# Antibody substitutions at the surface of an archaeal GIY-YIG nuclease family protein

The surface covered by this antibody Fv consisted of two helical stretches, the loop joining them, and a nearby loop toward the target's N-terminus. It mixed charged side chains with hydrophobic patches. The target was a GIY-YIG nuclease family protein from an archaeon, possibly just one domain of it.

Target sequence: MPKLHESDITGKITCHNVPEVSGVYLITDLNGEVLYVGHSDCLRRRIAYLESGTELHTASRLLINYQSKSEKAFAHWIICENYKARERQLKQKYNPPWNKK

Starting Fv: VH: QVHLVQSGSELKKPGASVKVSCKASGYSITDYGIKWVRQAPGQGLEWMGWIGVDEDSQAYAQGFTGRFVFSLDTSVDTAFLEISSLKTEDTGIYYCATDLFSFGPSPFSVIISKSVWGRGTLVTVSS VL: QSVLTQPPSASGTPGQSVNISCSGSSSNIGGQYVYWYQQLPGTAPKLLIYRNDERPSGVPDRFSGSKSDTSASLAISGLRSEDEADYYCATTDYSLKAYLFGGGTKLTVL

Predicted structure:
């Protein structure tokens, strides 16, 4: 099971100041296994949006269902300008199960 | 002040097409996705689907995967719903809606700061 | 037939309380957030409750939501004549990958 390497990330959701910049985000379980990789033009808004549940998005739907079963998930972000290419690299590296759904 | 301003009512014949617009003001449509909801006369609300600005950011409800097309024009902050090959059962009010978010008091929590609906566009399809 | 089942009507008198139920399944209410909308005659829907039990700014606290297992409930206390409206529950469905509205409940205040 591929686990998140700390060298791949800039920060994680437990940091209070998620930046309002473009980049890549990852969702992991408690053990650091990578569940989802995505991108956004504004990481701060995307992370908040995933929790909202007001729009249909694969990561939001799966995250909310996962946490409804008392499982904990964690978000991490990568600030980069080539975020589409970086997202593809990380999807290939971690093969996240939620990206297949 | 945040608004979704929808285009005016339409009277069409079966087989025609219609394009309903939904213009965002007071925020950028690039920030939040748009839900589309239909309400036939005397009936309840029916979710049609949604469209957002990020890649992979759209979905259509079953029954809306053919003649219904969502699009965005971010240069004028406007979402569109196009319905082709109109049928009489397409008669109804078409709403666009969005929810604006802010962070809640904890790092991974959210508050809906505004829930915004357009006033609806009546589309009447009759021969 | 709606996936989310609501009673088609409900009624009460001013000052009373009423509950409007919404029955679903483990693939929707059981694992996803429930929303409640109010639709006054001739107007667009208005969000009353999000994330099961939270109210947006400007919604009075006499509106409250709850859920248990695969069912949700909207409670309206201190009924007023202006509460006469249609009420819809809504949620996402994990399996259908869709947003769902209940069939709606017409509330009459007598």

Every structure and binding effect here was computed, not measured. H: and L: mark the antibody's heavy and light chains, numbered sequentially along each, and unprefixed residues belong to the target. Each round was made from, and compared with, the best design so far, called the baseline.

## Round 1: H:Asp99→Pro

Proline replaced an aspartate in CDR-H3. The starting design could not be placed reliably on the target, so the aspartate had no assignable partners. Predicted binding was weaker, and the placement stayed uncertain. Proline restricts the backbone and removes its NH, but no contacts were available to test that explanation.

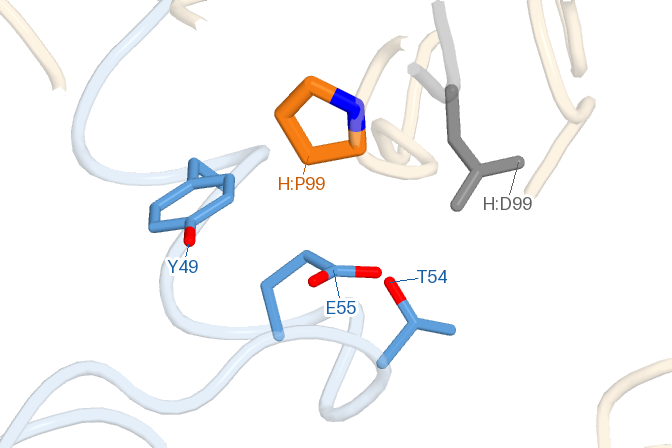
H:Asp99→Pro near Tyr49, Thr54 and Glu55, with the old side chain gray, the new one orange and target residues blue. Only one of the repeated predictions is pictured each time, with dashes for its possible hydrogen bonds; only those that persist from model to model count as bonds in the text.

## Round 2: L:Gly31→Ser and L:Tyr94→Arg

CDR-L1 received a small polar side chain, and CDR-L3 traded a ring for a positive charge. Neither original residue had known contacts. The modelled interface deteriorated. With no dependable pose, neither substitution could be singled out.

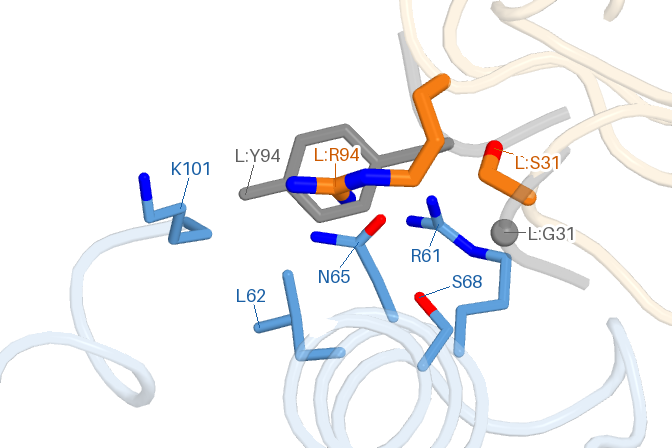
L:Tyr94→Arg and L:Gly31→Ser, with Arg61, Leu62, Asn65, Ser68 and Lys101.

## Round 3: H:Phe108→Val and L:Gln32→Lys

This pair shrank a hydrophobic CDR-H3 residue and added a charge to CDR-L1, both at positions whose partners were undefined. Predicted binding was reduced. The variant also lacked a convincing placement, leaving the cause open.

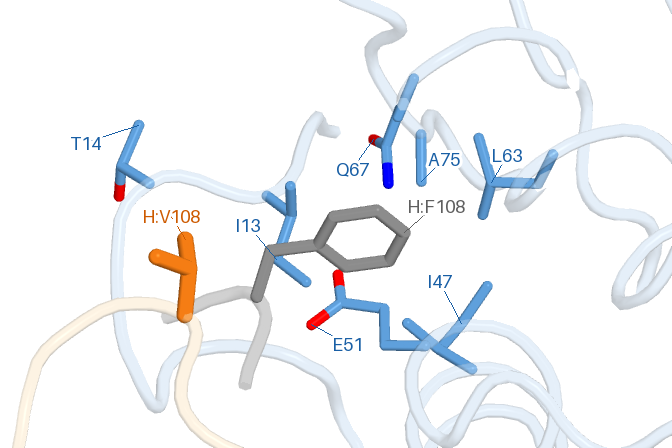
H:Phe108→Val, with target residues including Ile13, Ile47, Glu51 and Ala75.

## Round 4: L:Tyr33→Gln

A CDR-L1 tyrosine, likewise without established contacts, became a flexible polar residue. The result was weaker predicted binding and another unresolved pose, so the starting design remained the baseline.

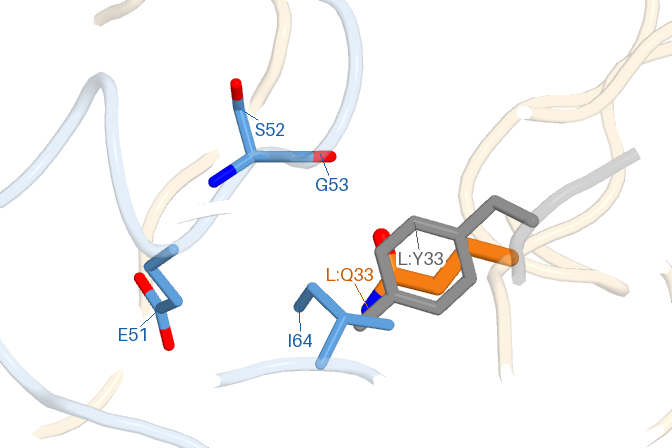
L:Tyr33→Gln, with Glu51, Ser52, Gly53 and Ile64.

## Round 5: H:Phe108→Trp

The CDR-H3 phenylalanine, its partners still unknown, was enlarged to tryptophan. The modelled interface improved, and this became the baseline. The Fv now had a credible pose, with the indole resting against Ile13, Glu51, Phe74 and Ala75. The broader ring probably supplied enough packing surface to favor one placement.

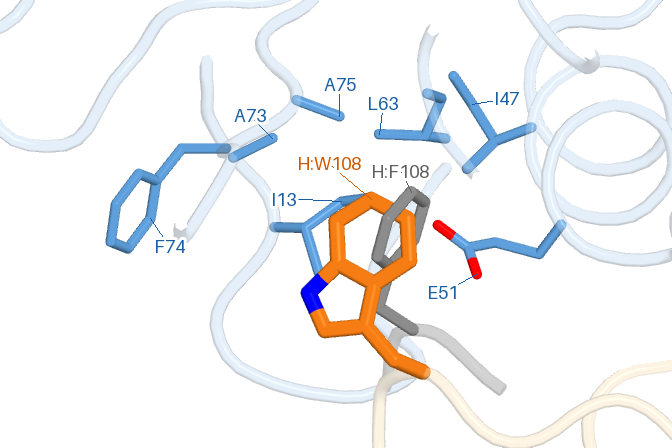
H:Phe108→Trp, with target residues including Ile13, Glu51, Phe74 and Ala75.

## Round 6: H:Tyr32→Trp and L:Tyr33→Leu

Two tyrosines were replaced: H:Tyr32 in CDR-H1 had leaned on Arg45, and L:Tyr33 on Ser52 and Ile64. Predicted binding was much stronger, and both substitutions were carried forward.

H:Trp32 spread across Arg45, Ala48 and Tyr49, while L:Leu33 kept the Ile64 contact. Elsewhere, H:Glu55 and H:Asp56 formed salt bridges with Lys84 and Arg46, although some other contacts disappeared. Wider aromatic coverage of the helix and a hydrophobic partner for Ile64 were both plausible benefits, but neither was tested alone.

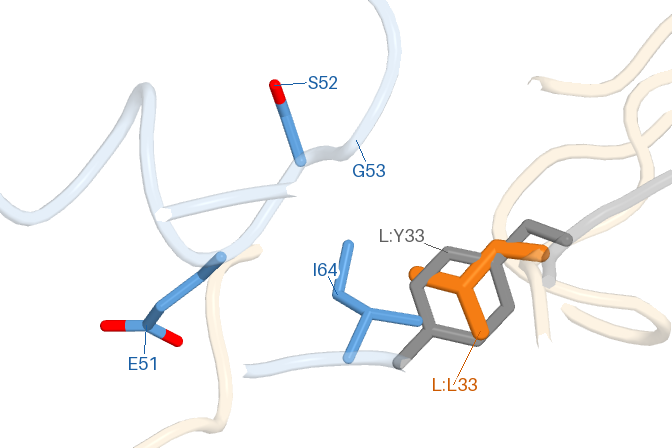
L:Tyr33→Leu, with Glu51, Ser52, Gly53 and Ile64.

## Round 7: H:Ser102→Asp

A CDR-H3 serine with no persistent target contact was given a negative charge. Predicted binding improved, making this the new baseline.

The aspartate formed a salt bridge with Arg44, and the pose shifted. H:Asp31 paired with Arg45, though it also approached the like-charged Asp41, and framework residue H:Trp47 hydrogen-bonded to Glu55. Backbone hydrogen bonds to Arg45 and Tyr49 were lost. Matching the helix's positive charge probably outweighed those costs.

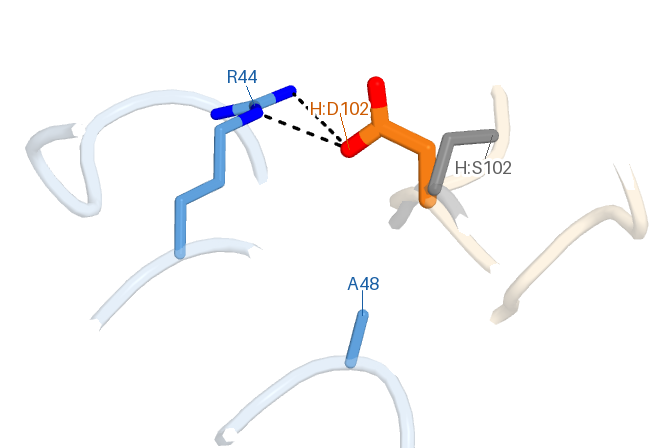
H:Ser102→Asp with Arg44 and Ala48, the old binder laid onto the new pose.

## Round 8: H:Phe101→Tyr

A hydroxyl was added to the CDR-H3 ring lying against Tyr49, Ser52 and Thr54. The modelled interface deteriorated sharply. Tyrosine kept those neighbors and reached Ala48, but the H:Trp47 hydrogen bond to Glu55 and L:Gln32 packing on Arg61 vanished. Accommodating the hydroxyl may have displaced other parts of the interface.

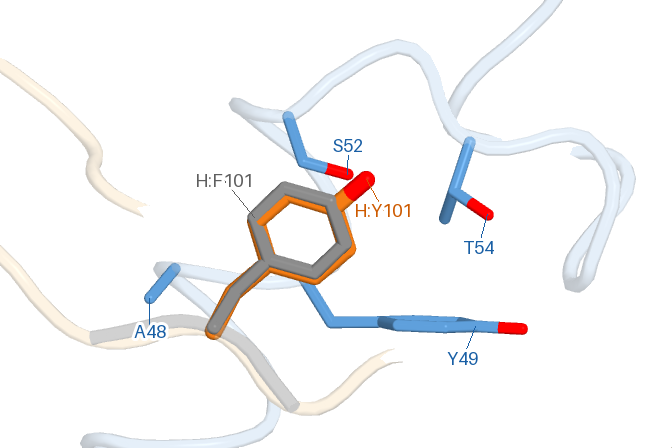
H:Phe101→Tyr, with Ala48, Tyr49, Ser52 and Thr54.

## Round 9: L:Tyr94→Ala

This substitution removed a CDR-L3 ring that packed against Leu62 and Asn65, from a residue that also made a backbone hydrogen bond to Arg61. Predicted binding was far weaker. Alanine merely rested against Arg61, and Glu55 lost its bonds to H:Lys35 and H:Trp47. The ring had probably braced the Fv against this helix.

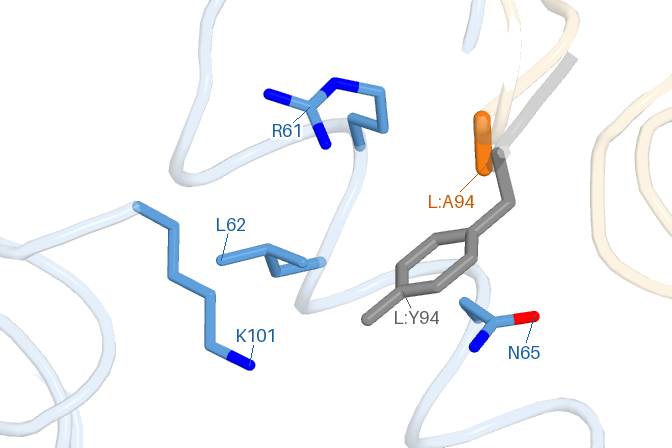
L:Tyr94→Ala, with Arg61, Leu62, Asn65 and Lys101.

## Round 10: H:Pro105→Thr

Threonine replaced a CDR-H3 proline that only grazed His16. Predicted binding was reduced, despite a new backbone hydrogen bond to that histidine. H:Trp47 moved from Glu55 to Leu56, and H:Asp99 lost its backbone bond to Tyr49. Proline's value may have been in shaping the loop.

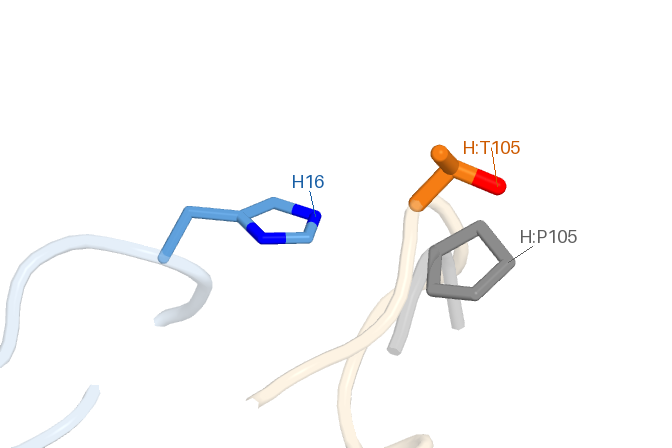
H:Pro105→Thr, with His16.

## Round 11: H:Leu100→Tyr

A CDR-H3 leucine in marginal contact with Tyr49 became a larger aromatic. A large drop in predicted binding followed. The tyrosine packed against Arg45, but the H:Asp99 bond to Tyr49 and the H:Trp47 contacts with Glu55 broke. The added bulk seemed to gain local packing at its neighbors' expense.

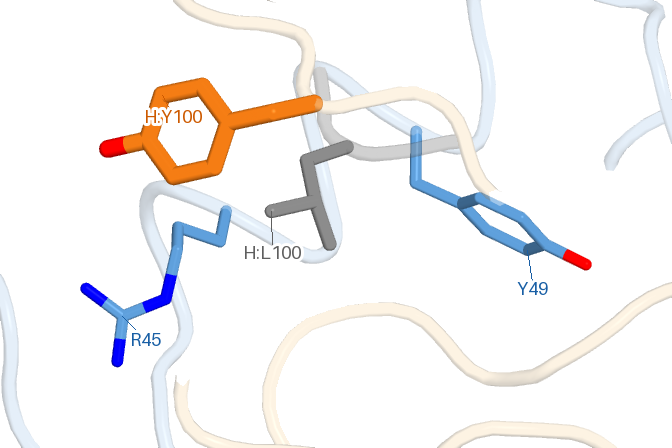
H:Leu100→Tyr, with Arg45 and Tyr49.

## Round 12: L:Lys97→Asp

The charge was reversed on a CDR-L3 lysine that lay against Arg61. The modelled interface deteriorated markedly. Aspartate did form a salt bridge with Arg61, but L:Gln32 left Ile64 and L:Thr92 lost its hydrogen bond to the Gly53 backbone. The ion pair apparently could not make up for the disturbed light-chain fit.

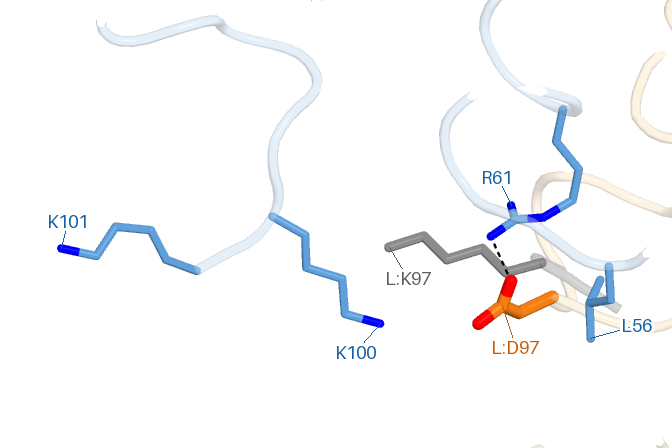
L:Lys97→Asp, with Leu56, Arg61, Lys100 and Lys101.

## Round 13: L:Arg51→His and L:Tyr94→Phe

L:Arg51 in CDR-L2 had engaged Glu51 through a salt bridge and a hydrogen bond to its backbone, while packing on Ser52. L:Tyr94 had contacted Arg61, Leu62 and Asn65. With both replaced, predicted binding was much weaker.

Histidine only brushed Glu51 and Ser52. Phenylalanine packed against the tyrosine's partners but lacked the backbone bond to Arg61. Losing the Glu51 pairing was a plausible cause, though the two effects could not be separated.

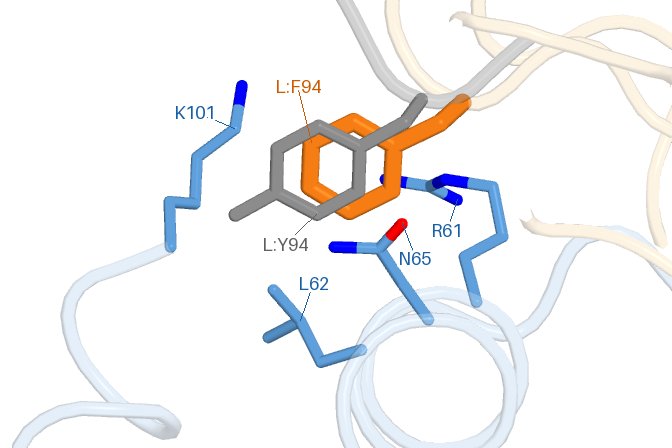
L:Tyr94→Phe, with Arg61, Leu62, Asn65 and Lys101.

## Round 14: L:Tyr35→Arg

Arginine replaced a CDR-L1 tyrosine that hydrogen-bonded to the Ser52 backbone and rested on Thr54. Predicted binding was greatly reduced. The arginine hardly reached Thr54 or Glu55 and made no salt bridge, while H:Trp47 lost hold of Glu55. A rigid ring bearing a hydroxyl probably suited this spot better than a flexible charge.

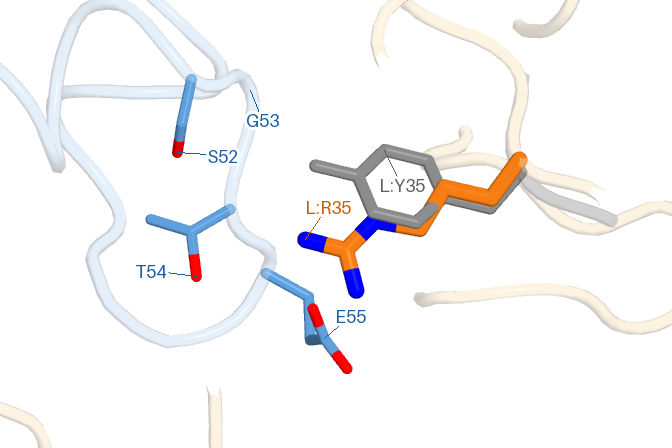
L:Tyr35→Arg, with Ser52, Gly53, Thr54 and Glu55.

## Round 15: H:Gly104→Leu

A CDR-H3 glycine that skimmed His16 received a branched hydrophobic side chain. The modelled interface deteriorated substantially. Leucine found no lasting partner, and Glu55 lost its bonds to H:Lys35 and H:Trp47. Glycine may have permitted a backbone conformation that leucine disfavored.

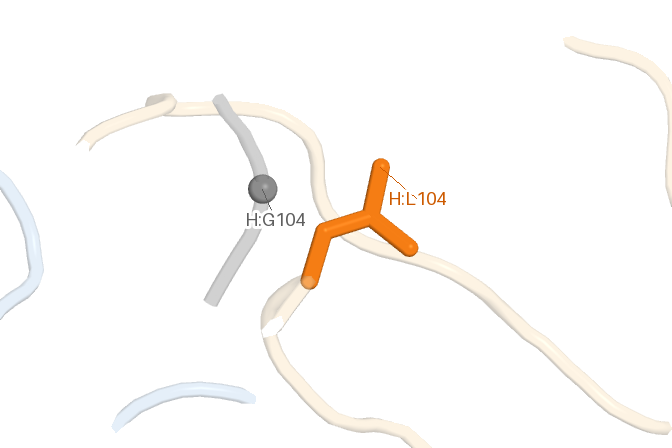
H:Gly104→Leu, with the old binder laid onto the new pose and no target residue close enough to draw.

## Round 16: L:Arg51→Ser and L:Tyr94→Ile

The arginine paired with Glu51 was shortened to serine, and the tyrosine against Arg61, Leu62 and Asn65 became isoleucine. Together they left predicted binding far weaker.

Serine kept only a faint contact with Ser52. Isoleucine packed on Arg61 and Asn65 but lost Leu62 and the backbone bond. Either change could have contributed, and both sets of lost contacts echoed earlier variants at these positions.

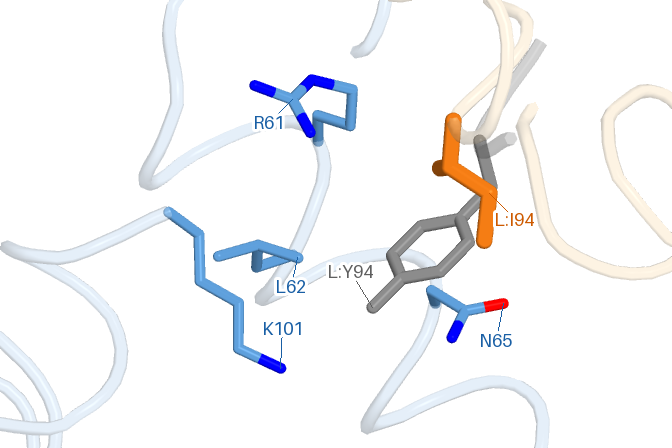
L:Tyr94→Ile, with Arg61, Leu62, Asn65 and Lys101.

## Round 17: H:Lys35→Glu and H:Asp102→Ser

H:Lys35 in CDR-H1 had formed a salt bridge with Glu55 and packed against it and Leu56, while H:Asp102 had paired with Arg44. Reversing the first charge and removing the second greatly reduced predicted binding.

The variant no longer had a reliable pose. Round 7 suggested that reverting to serine carried a cost, and glutamate would be expected to repel Glu55, but their shares were unknown.

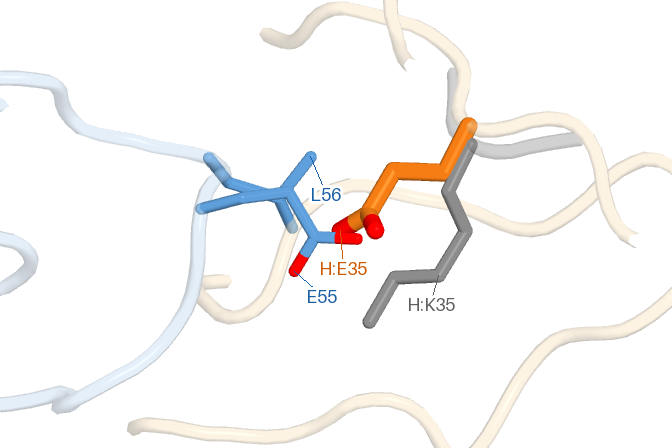
H:Lys35→Glu with Glu55 and Leu56, the variant laid onto the earlier design's pose.

## The best design

The round 7 design was the best overall, carrying H:Tyr32→Trp, H:Ser102→Asp, H:Phe108→Trp and L:Tyr33→Leu. Its predicted binding was far stronger than the starting design's, and its interface was modelled with confidence.

Final Fv: VH: QVHLVQSGSELKKPGASVKVSCKASGYSITDWGIKWVRQAPGQGLEWMGWIGVDEDSQAYAQGFTGRFVFSLDTSVDTAFLEISSLKTEDTGIYYCATDLFDFGPSPWSVIISKSVWGRGTLVTVSS VL: QSVLTQPPSASGTPGQSVNISCSGSSSNIGGQLVYWYQQLPGTAPKLLIYRNDERPSGVPDRFSGSKSDTSASLAISGLRSEDEADYYCATTDYSLKAYLFGGGTKLTVL

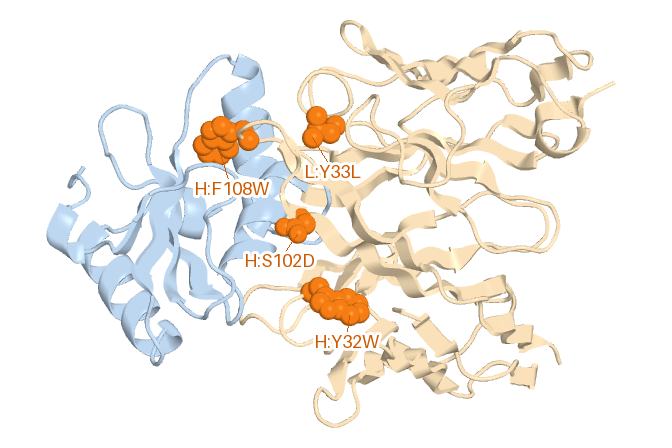
The whole final complex, with the target pale blue, the binder pale orange and side chains that differ from the start as orange spheres.

## What this target wanted from a binder

Along the Arg44–Ser52 helix, the predictions favored aromatic packing combined with complementary charges. H:Trp32 and H:Phe101 covered Tyr49, and H:Trp108 lay against Glu51. H:Phe103, never varied, filled a largely hydrophobic patch including Ile13, Val18 and Ile47. Acidic H:Asp102 and H:Asp31 met Arg44 and Arg45, while basic L:Arg51 met Glu51.

At the connecting loop, the favored arrangement placed H:Lys35 and H:Trp47 on Glu55, with L:Tyr35 and L:Thr92 bonding to the Ser52 and Gly53 backbone. Many variants with weaker predicted binding lost the H:Trp47 bond, making it a useful warning sign, though not a proven cause. The next helix was best served by a large ring at L:Tyr94, with hydrophobic L:Leu33 beside Ile64.

The predictions argued against extra bulk at H:Leu100 or H:Gly104, a hydroxyl on H:Phe101, replacing H:Pro105 with threonine, and placing arginine at L:Tyr35 or aspartate at L:Lys97. Above all, they favored preserving the shared fit of both chains, since a new hydrogen bond or salt bridge could come with reduced predicted binding when established contacts gave way.